Design review of a nanobody against a MazG domain

A glutamate on a helix stood at the middle of the site, within reach of all three CDRs of the starting nanobody. It belonged to the target, an NTP pyrophosphohydrolase MazG putative catalytic core domain-containing protein from the Patescibacteria group.

Target sequence: MKTIQEWQKIISEATNRKFPNNVNKSQMDRVKSIKEQLEDVENSLKVEQGLLKNDDHAHQDPDHRIAALIANIFILAEMRGSKIEKELEKVLSWFQQTKV

Starting nanobody: QVQLVESGGGLVQAGGSLRLSCAASGRTSSIYATGWFRQAPGKEREIVGAIKRGTGRTYYADSVRGRVTISRDYAQNTVYLQMNSLKPEDTAVYYCAAMLPYPGGSSSDEDYYEYWGQGTQVTVSS

Structure prediction before any mutation:
Amino acid sequence: MKTIQEWQKIISEATNRKFPNNVNKSQMDRVKSIKEQLEDVENSLKVEQGLLKNDDHAHQDPDHRIAALIANIFILAEMRGSKIEKELEKVLSWFQQTKV
Amino acid sequence: QVQLVESGGGLVQAGGSLRLSCAASGRTSSIYATGWFRQAPGKEREIVGAIKRGTGRTYYADSVRGRVTISRDYAQNTVYLQMNSLKPEDTAVYYCAAMLPYPGGSSSDEDYYEYWGQGTQVTVSS
């Protein structure tokens, strides 16, 4: 079982081996890729629900599209040196706060 | 293992229209997106637009704003670039290219396109 930090590193390294010029791309270039993967998630769900016609089945599994989106987010996090697990604990803390 | 062949280039008067074709063969079901690119003499190659295989969603560069349409015919494994209101600055070699389903890339970035055609010349005269 890999941790989130291990996945973040492994995905980023594999992506950069496939496309070495990624090391020259900006964080905003990665945001463009993130936006495209999010659109793919939305469209895969619309196809599944019958709200959008798809005349080709490749890469339309919503679970695969969600994983692709997460991979792109990990690449951005690695570019920033983010400690995503630590940041997720902060998010969890916000949801668990008891207000008086 | 994807081969791409462009056709339909030629000489056209300014204000005219032209339709380019990109015929794909080989493992065409593996294509994620098909892009159209152009390179004018002495300039860097630039994207014109792209179409995703699945939903048929399109992207167009700002430089061709409202003048081009990308469409496809799955039965013939062909993607088209319809260009209207052509200008002399549209003179270039036009390439089609295919991006495989690599989830870490962007269909607007030529670096993620692995297969390229030989190009077809478009010349727009005044």
């Amino acid at each position: 079982m890999k941790t989130i930090q291990e996945w973040q590193k492994i995905i980023s390294e594999a992506t950069n081996r496939k496309f070495p010029n990624n090391v020259n791309k900006s964080q905003m270039d990665r945001v463009k890729s993130i936006k495209e993967q999010l659109e793919d998630v939305e469209n895969s769900l619309k196809v599944e629900q019958g709200l959008l016609k798809n005349d080709d089945h490749a890469h339309q599994d919503p679970d695969h599209r969600i994983a692709a989106l997460i991979a792109n987010i990990f690449i951005l996090a690695e570019m920033r040196g983010s400690k995503i697990e630590k940041e997720l604990e902060k998010v969890l803390s916000w949801f668990q706060q008891t207000k008086v | 293992q994807v081969q791409l062949v462009e056709s339909g280039g030629g000489l056209v008067q300014a204000g005219g229209s032209l339709r380019l074709s990109c015929a794909a063969s080989g493992r065409t079901s593996s294509i994620y997106a098909t892009g159209w690119f152009r390179q004018a003499p002495g300039k860097e190659r630039e994207i014109v637009g792209a179409i995703k295989r699945g939903t048929g969603r399109t992207y167009y560069a700002d430089s061709v704003r409202g003048r081009v349409t990308i469409s496809r015919d799955y039965a013939q494994n062909t993607v088209y670039l319809q260009m209207n209101s052509l200008k002399p600055e549209d003179t270039a070699v036009y390439y089609c290219a295919a991006m495989l389903p690599y989830p870490g890339g962007s269909s607007s970035d030529e670096d993620y396109y692995e297969y390229w055609g030989q190009g077809t010349q478009v010349t727009v005269s005044s």

Numbering is sequential along each chain and follows no antibody scheme. All structures were predicted, and the effect of each edit was inferred from the modelled interface rather than measured.

That glutamate, E36, formed an acidic strip with target E39 and D40, met by binder Y32, K52, R57, S106 and S107. CDR2 also reached the target loop around D56, while CDR3 extended across target F19 and the basic K18, K25 and R30. Each candidate was built on the current lead, initially the starting nanobody, and compared with it.

1. R57Y in CDR2 and G104N in CDR3 were together predicted to be neutral, and were not kept. The tyrosine gave up the arginine's salt bridge to target E39 and found no stable partner, while binder K52 also lost E39. The asparagine retained the backbone hydrogen bond to target R30 and added packing against T15 and F19. That gain may have offset the lost charge pairing.

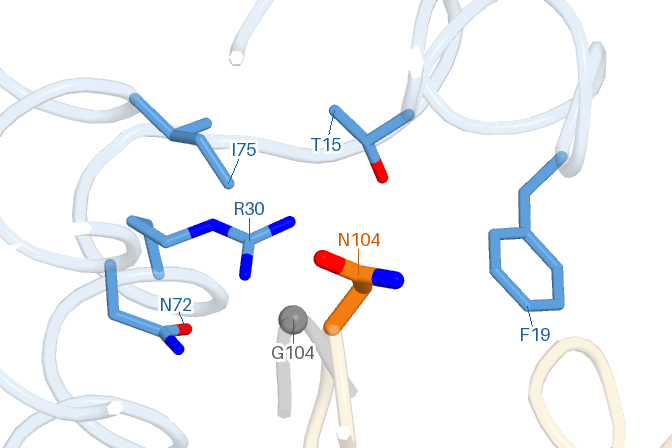
G104N is shown near target T15, F19 and R30, with the old side chain in gray, the new one in orange and target residues in blue. The close-ups each come from a single predicted structure, whose polar contacts are dashed; the text follows the consensus of the predictions, so the two can differ.

2. P103A in CDR3 was predicted to improve binding, and this candidate became the current lead. The proline had rested against target A68, its backbone hydrogen-bonded to N72, whereas the alanine held no steady contact in this model. Binder S106 gained packing on target K32, and binder Y32 and K52 let go of E36. These contacts did not explain the gain, though removing the proline ring may have let the loop settle more comfortably.

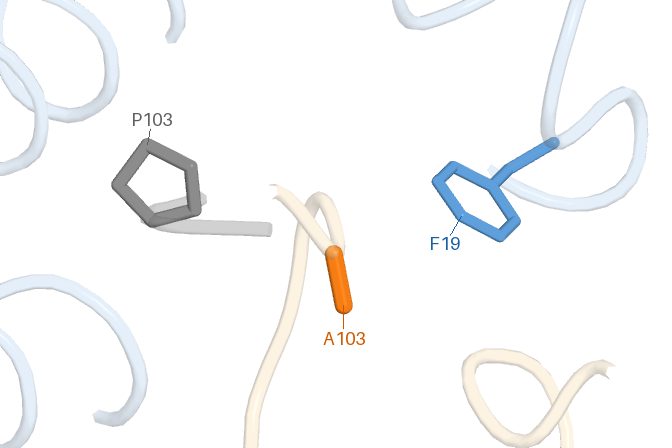
P103A is shown near target F19, with the old binder laid onto the new pose.

3. With S30A in CDR1 and D109Q in CDR3, the modelled interface deteriorated, and both were dropped. The serine had only grazed target H59, and the alanine had no lasting contact. At binder 109, a salt bridge to target K25 became a hydrogen bond to D29. Losing the charge pair seemed the likelier cause, but neither edit was tested alone.

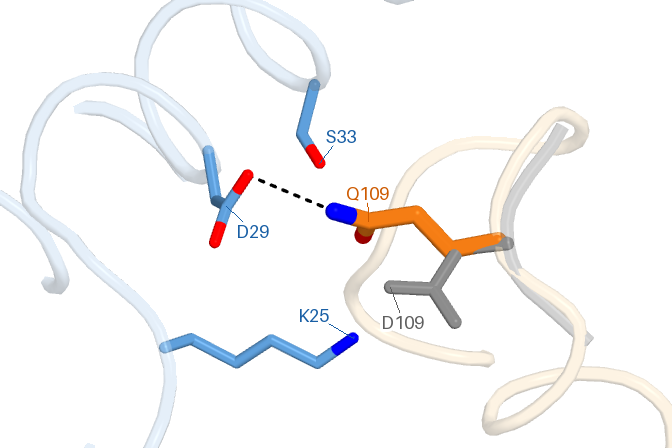
D109Q is shown with target K25, D29 and S33.

4. I31K in CDR1 and S106V in CDR3 were computed to be strongly unfavorable and were discarded. Binder 31 lost its backbone hydrogen bond to target H59, and the lysine merely brushed A58. The valine packed against target K32 and S33 but had no hydroxyl to offer E36. Binder Y32 also came away from target D40, and binder R53 approached the like-charged target R65, suggesting a wider disturbance that either edit could have caused.

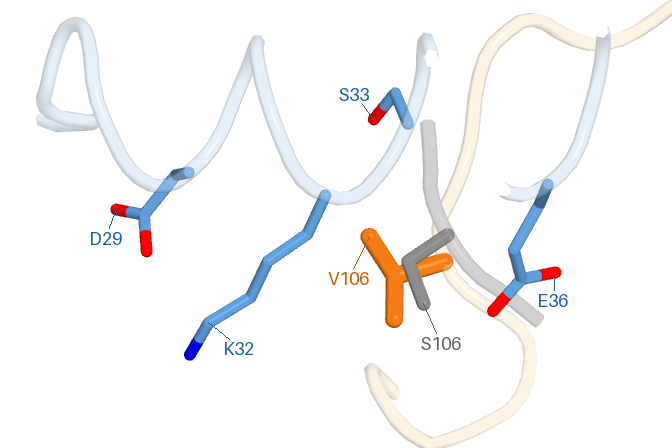
S106V is shown among target D29, K32, S33 and E36.

5. The CDR3 pair S108D and E110Q performed on a par with the current lead in silico and was not adopted. The aspartate turned a hydrogen bond with target K32 into a salt bridge, but it lay close to the acidic E36, which lost its hydrogen bond from binder S106. Binder 110 made no steady contact as either glutamate or glutamine.

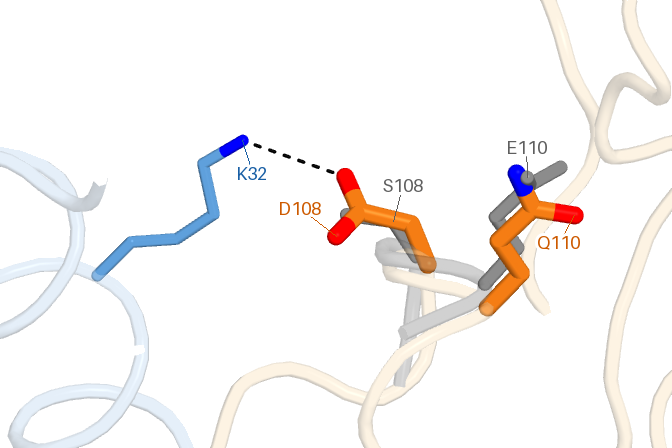
S108D and E110Q are shown with target K32.

6. S108D alone was predicted to be neutral, leaving the current lead in place. Again the salt bridge to target K32 appeared and the bond from binder S106 to target E36 vanished, so one polar interaction apparently paid for another. The matching outcome suggested that E110Q had mattered little in the previous candidate.

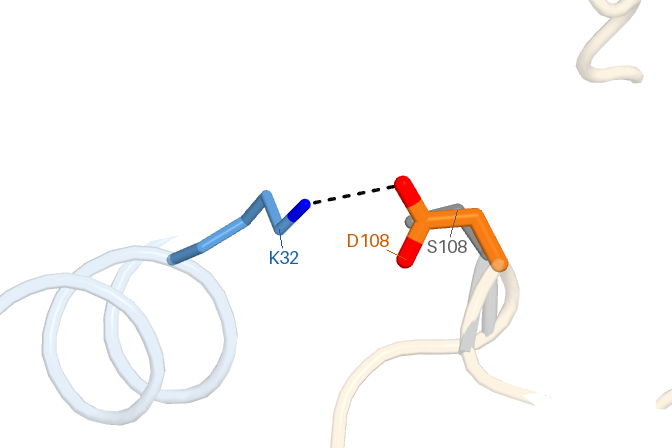
S108D is shown beside target K32.

7. Y102R in CDR3 was predicted to impair binding and was rejected. The tyrosine, which had lain on target K18 and F19 in the starting model, only skimmed H64 in the current lead. The arginine made a similarly faint contact with target K18. Such marginal contacts explained little, although a positive charge near that lysine may have been unwelcome.

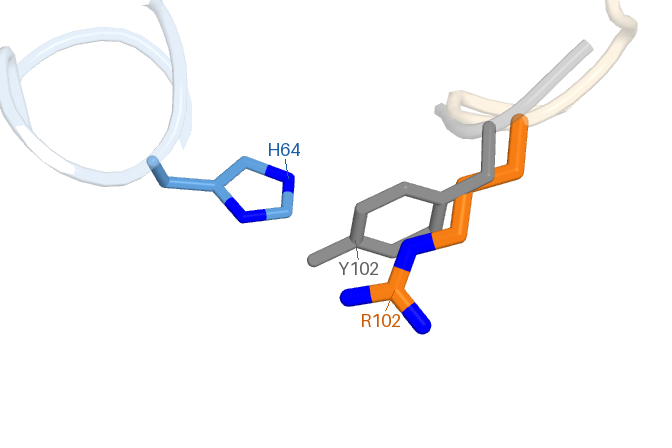
Y102R is shown with target H64.

8. T55D in CDR2 left the modelled interface about as good as before and was not retained. The threonine's packing on target L52 gave way to a hydrogen bond with N43, and binder R57 gained a salt bridge to target D40. The new carboxylate also sat near D40, where repulsion may have cancelled any benefit.

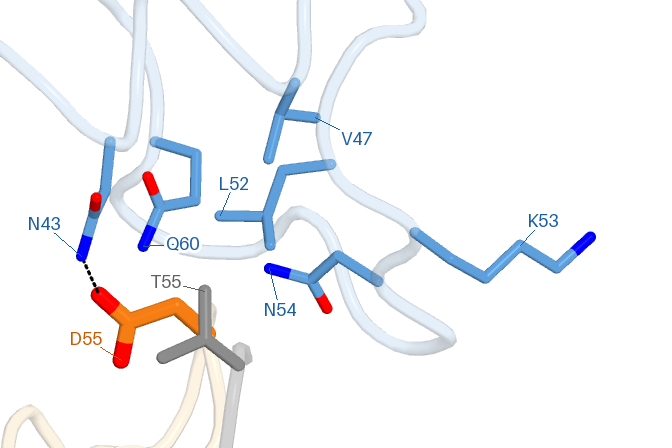
T55D is shown with target N43, V47 and L52.

9. The candidate carrying P101G, Y102G and E110Q in CDR3 outperformed the current lead in silico and replaced it. Binder 101 stopped packing on target H59, but G102 formed a backbone hydrogen bond to target Q37; binder 110 still had no partner. Elsewhere, binder K52 regained target E36 and binder Y112 bonded to target R30. Glycines plausibly let the main chain approach the helix more closely, although no single edit could be credited.

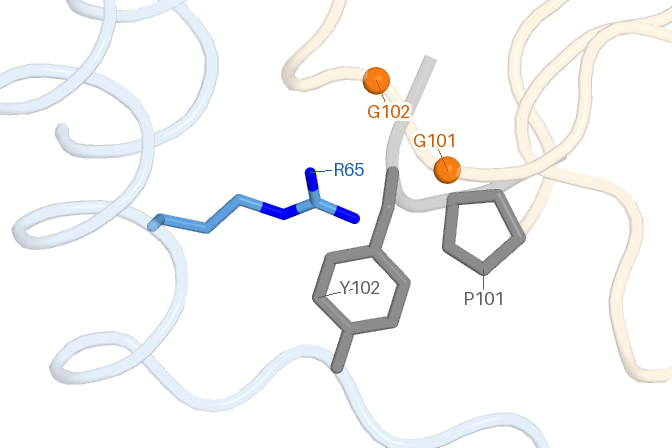
P101G and Y102G are shown near target R65, with the old binder laid onto the new pose.

10. G105V in CDR3 was computed to be unfavorable, so the glycine stayed. It had lain lightly against target R30, S33 and Q37. The valine packed on target F19 and made a backbone hydrogen bond to Q37, but binder A103 lost the backbone bond to target N72 that it had by then recovered. A branched side chain probably displaced the neighbouring main chain, at a cost greater than the added packing repaid.

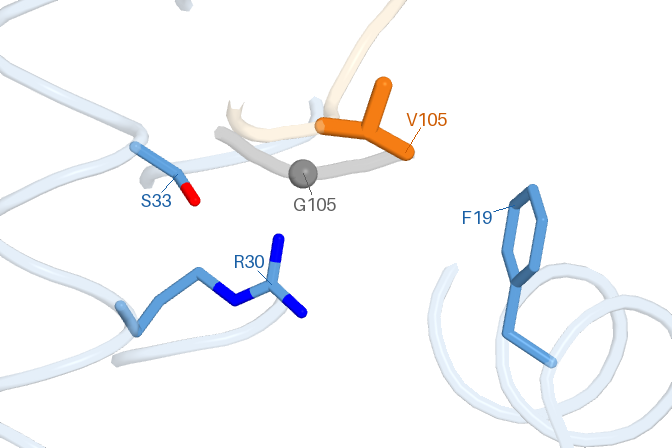
G105V is shown with target F19, R30 and S33.

11. Y32F in CDR1 and R53N in CDR2 made no appreciable difference to predicted binding and were not carried forward. The phenylalanine stayed against target R65 but lost the tyrosine's hydrogen bond and packing with D40. The asparagine scarcely reached target D56, where the arginine had formed a salt bridge while also packing on A58. The contacts did not explain this tolerance; those polar interactions may have been worth less than they looked.

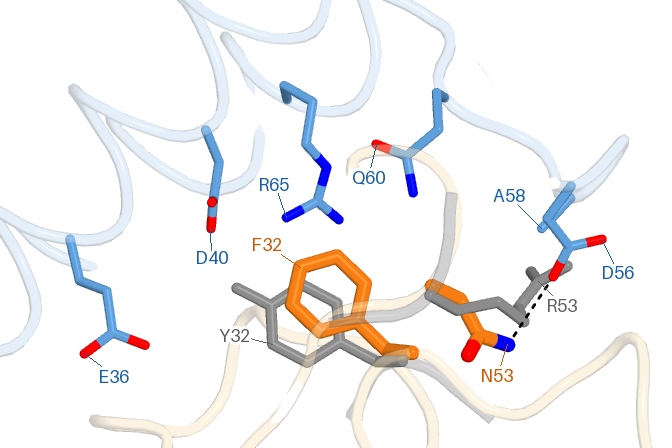
Y32F and R53N are shown with target D40, D56, A58 and R65.

12. S107T in CDR3 was computed to be neutral, and the current lead stood. Threonine preserved the serine's backbone and side-chain hydrogen bonds to target E36 and added packing there. Binder K52 meanwhile lost its hold on that glutamate, so the extra methyl group seemed mainly to redistribute contacts.

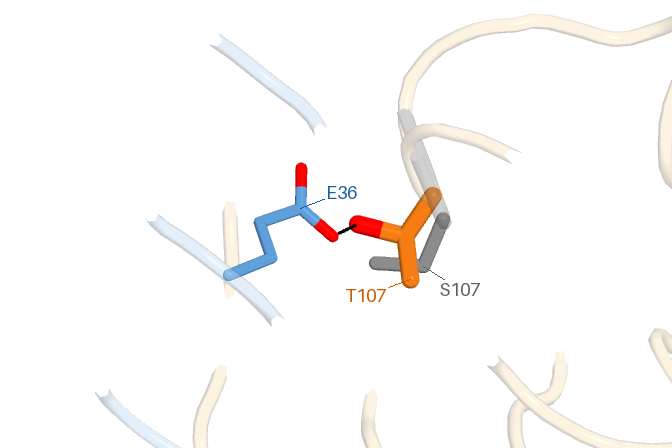
S107T is shown beside target E36.

13. Y112I in CDR3 was predicted to be strongly deleterious and was set aside. The tyrosine had packed against target F19 and hydrogen-bonded to N22 and R30. The isoleucine kept only the F19 contact, and neighbouring binder D111 stopped packing on target K25. Hydrophobicity alone appeared insufficient here, since a short, branched side chain could not span the same surface as the ring.

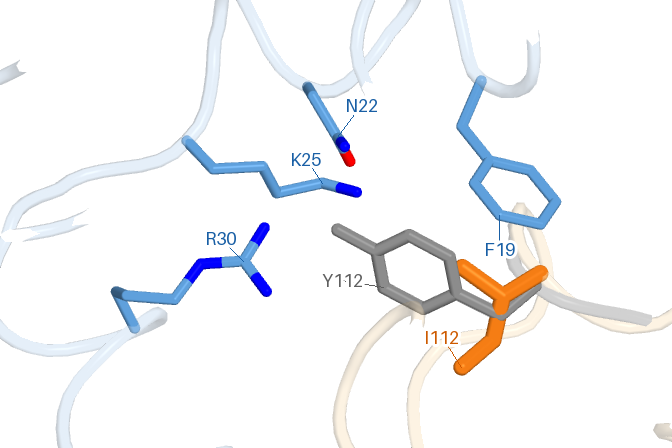
Y112I is shown among target F19, N22, K25 and R30.

14. With K52T in CDR2 and S107V in CDR3, the modelled interface improved, and both edits entered the current lead. The threonine gave up the lysine's salt bridges to target E36 and D40, and the valine kept only the backbone hydrogen bond to E36. Binder R57 shifted its salt bridge from target E39 to D40 and packed against E36, while binder S106 regained target K32. The arginine may have served the acidic strip better without a lysine alongside, but the contributions of the edits were not separated.

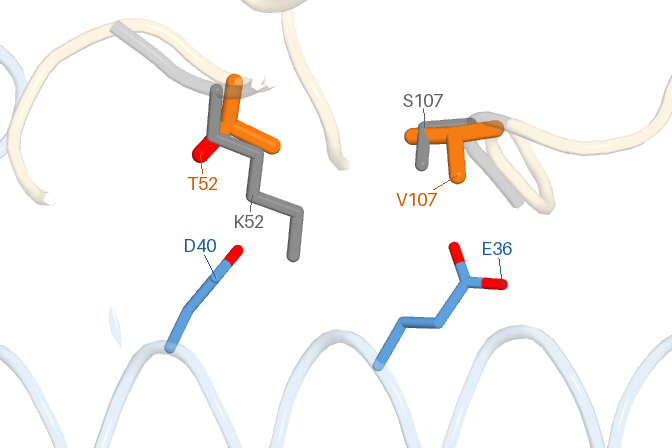
K52T and S107V are shown with target E36 and D40.

15. Y32R in CDR1 with S106I in CDR3 underperformed in silico and was not kept. The tyrosine had hydrogen-bonded to target D40 and packed on D40 and H59; the arginine formed salt bridges to target E36 and D40 but came close to the positive R65. The isoleucine replaced the serine's hydrogen bond to target E36 with packing, and binder S108 lost its bond to target K32. Repulsion, the missing hydroxyl or both could have been responsible.

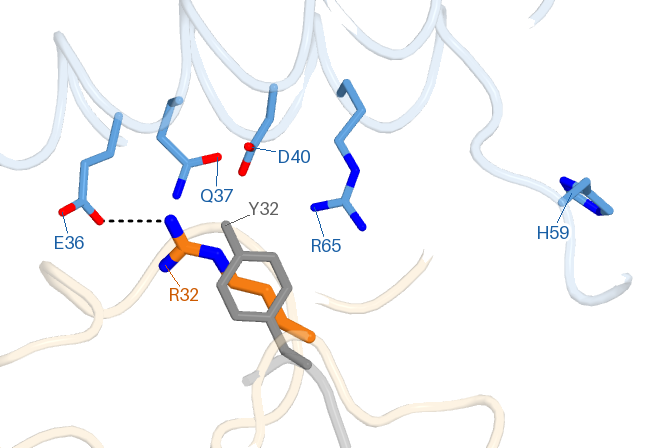
Y32R is shown with target E36, D40, H59 and R65.

16. Y32R, the reversion V107S and S108D were together predicted to impair binding, and none was retained. Binder R32 again paired with target E36 and D40 beside R65, and S107 restored its side-chain bond to E36. Binder D108 bridged to target K32 while lying near the like-charged E36, which again lost its bond from binder S106. The new salt bridges thus came with repulsive neighbours. Suspicion fell on Y32R, shared with the previous candidate, though it was never isolated.

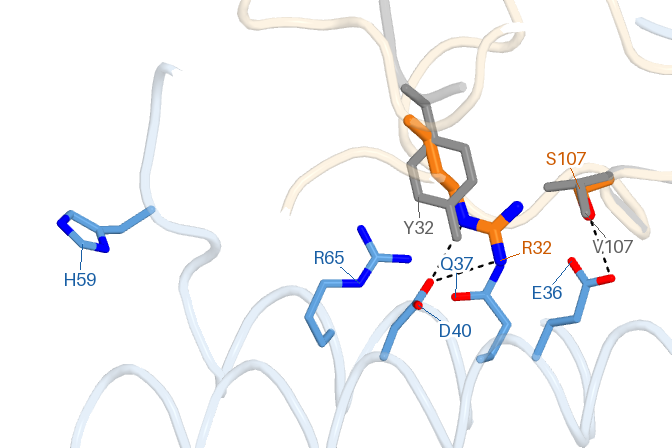
Y32R and V107S are shown with target E36, Q37, D40 and R65.

17. When G105W and E114W were introduced into CDR3, the modelled interface deteriorated sharply, and the current lead was retained. Binder W105 spread over target T15, F19 and R30, where glycine had made only light contacts. Binder W114 traded the salt bridge to target K18 for packing on K18 and F19, and binder Y112 lost its packing on target N22. Crowding at 105 would have been consistent with G105V, but the lost charge pair may also have counted.

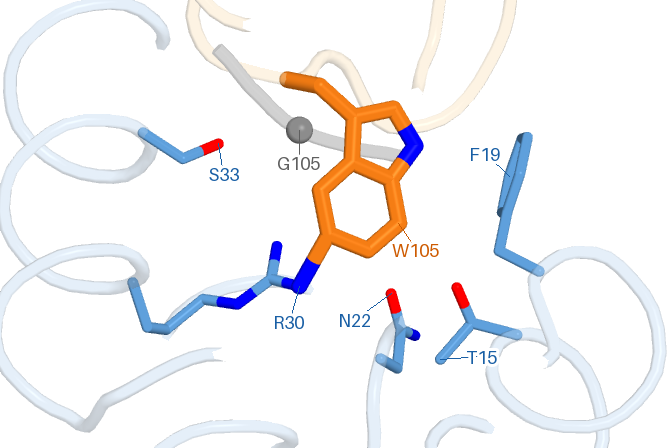
G105W is shown with target T15, F19, N22 and R30.

18. Y112F was predicted to be neutral, and the tyrosine remained. The phenylalanine lost the hydrogen bond to target N22 but still packed on F19 and N22, and also reached K25. Set against Y112I, this suggested that the aromatic ring mattered much more than its hydroxyl.

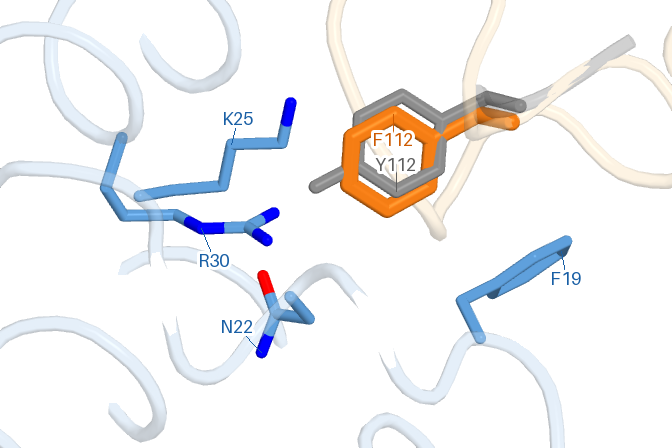
Y112F is shown among target F19, N22, K25 and R30.

19. A103I, Y112L and E114D in CDR3 were computed to be highly unfavorable and were discarded. The isoleucine preserved the alanine's contacts with target A68 and N72. The leucine held target F19 but lost N22, and the shorter aspartate no longer reached target K18. Binder D111 also stopped packing on target K25, as it had with Y112I. That resemblance pointed to the missing ring, without clearing the other edits.

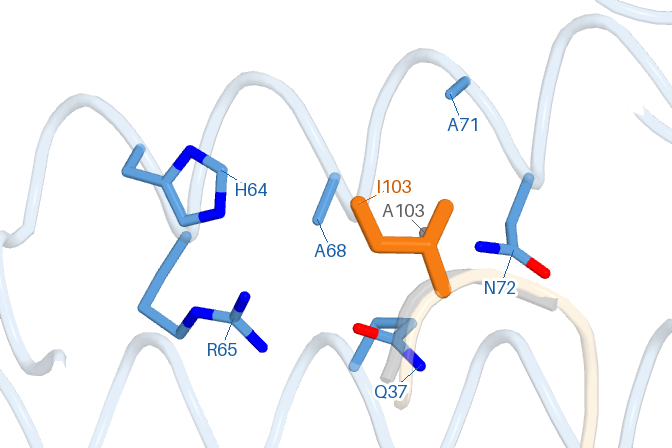
A103I is shown with target Q37, A68, A71 and N72.

The best design overall was candidate 14, which carried K52T, P101G, Y102G, P103A, S107V and E110Q. It far outperformed the starting nanobody in silico, and its interface was predicted with confidence.

Final nanobody: QVQLVESGGGLVQAGGSLRLSCAASGRTSSIYATGWFRQAPGKEREIVGAITRGTGRTYYADSVRGRVTISRDYAQNTVYLQMNSLKPEDTAVYYCAAMLGGAGGSVSDQDYYEYWGQGTQVTVSS

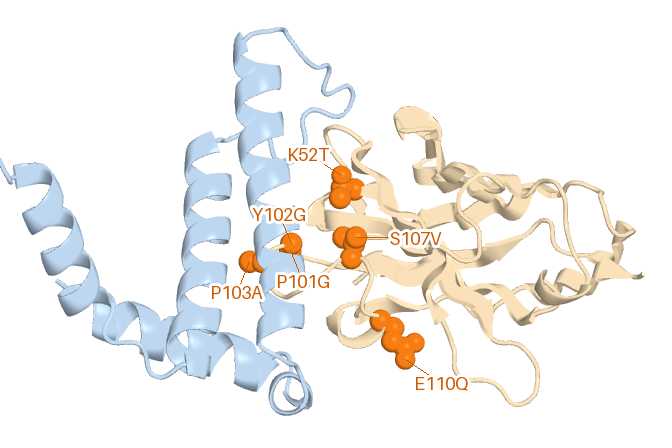
The whole final complex is shown with the target in pale blue, the binder in pale orange and the side chains that differ from the start as orange spheres.

The predictions favored a CDR3 with small residues from 101 to 105, presenting its main chain to the target. Binder G102, A103, G104 and, further along, V107 made backbone hydrogen bonds to target Q37, N72, R30 and E36, respectively. The clearest side-chain preference was an aromatic ring, tyrosine or phenylalanine, at binder 112 against target F19 and N22. Evidence from combined edits also supported a serine at binder 106 for target E36, an aspartate at 109 for target K25 and a glutamate at 114 for target K18.

Along the acidic strip, the models favored an aromatic residue at binder 32 and, with T52 and V107 in place, an arginine at 57 to meet target D40. Binder R53 and framework R72 paired with target D56, although R53 appeared replaceable. Extra acids at binder 55 or 108 brought no predicted benefit. The changes to avoid were bulk at binder 105 and an aliphatic residue at 112 and, less certainly, branched hydrophobic residues at 106 or positive charge at 31 or 32. Overall, the predictions favored a close fit of the loop backbone over larger side chains or additional salt bridges.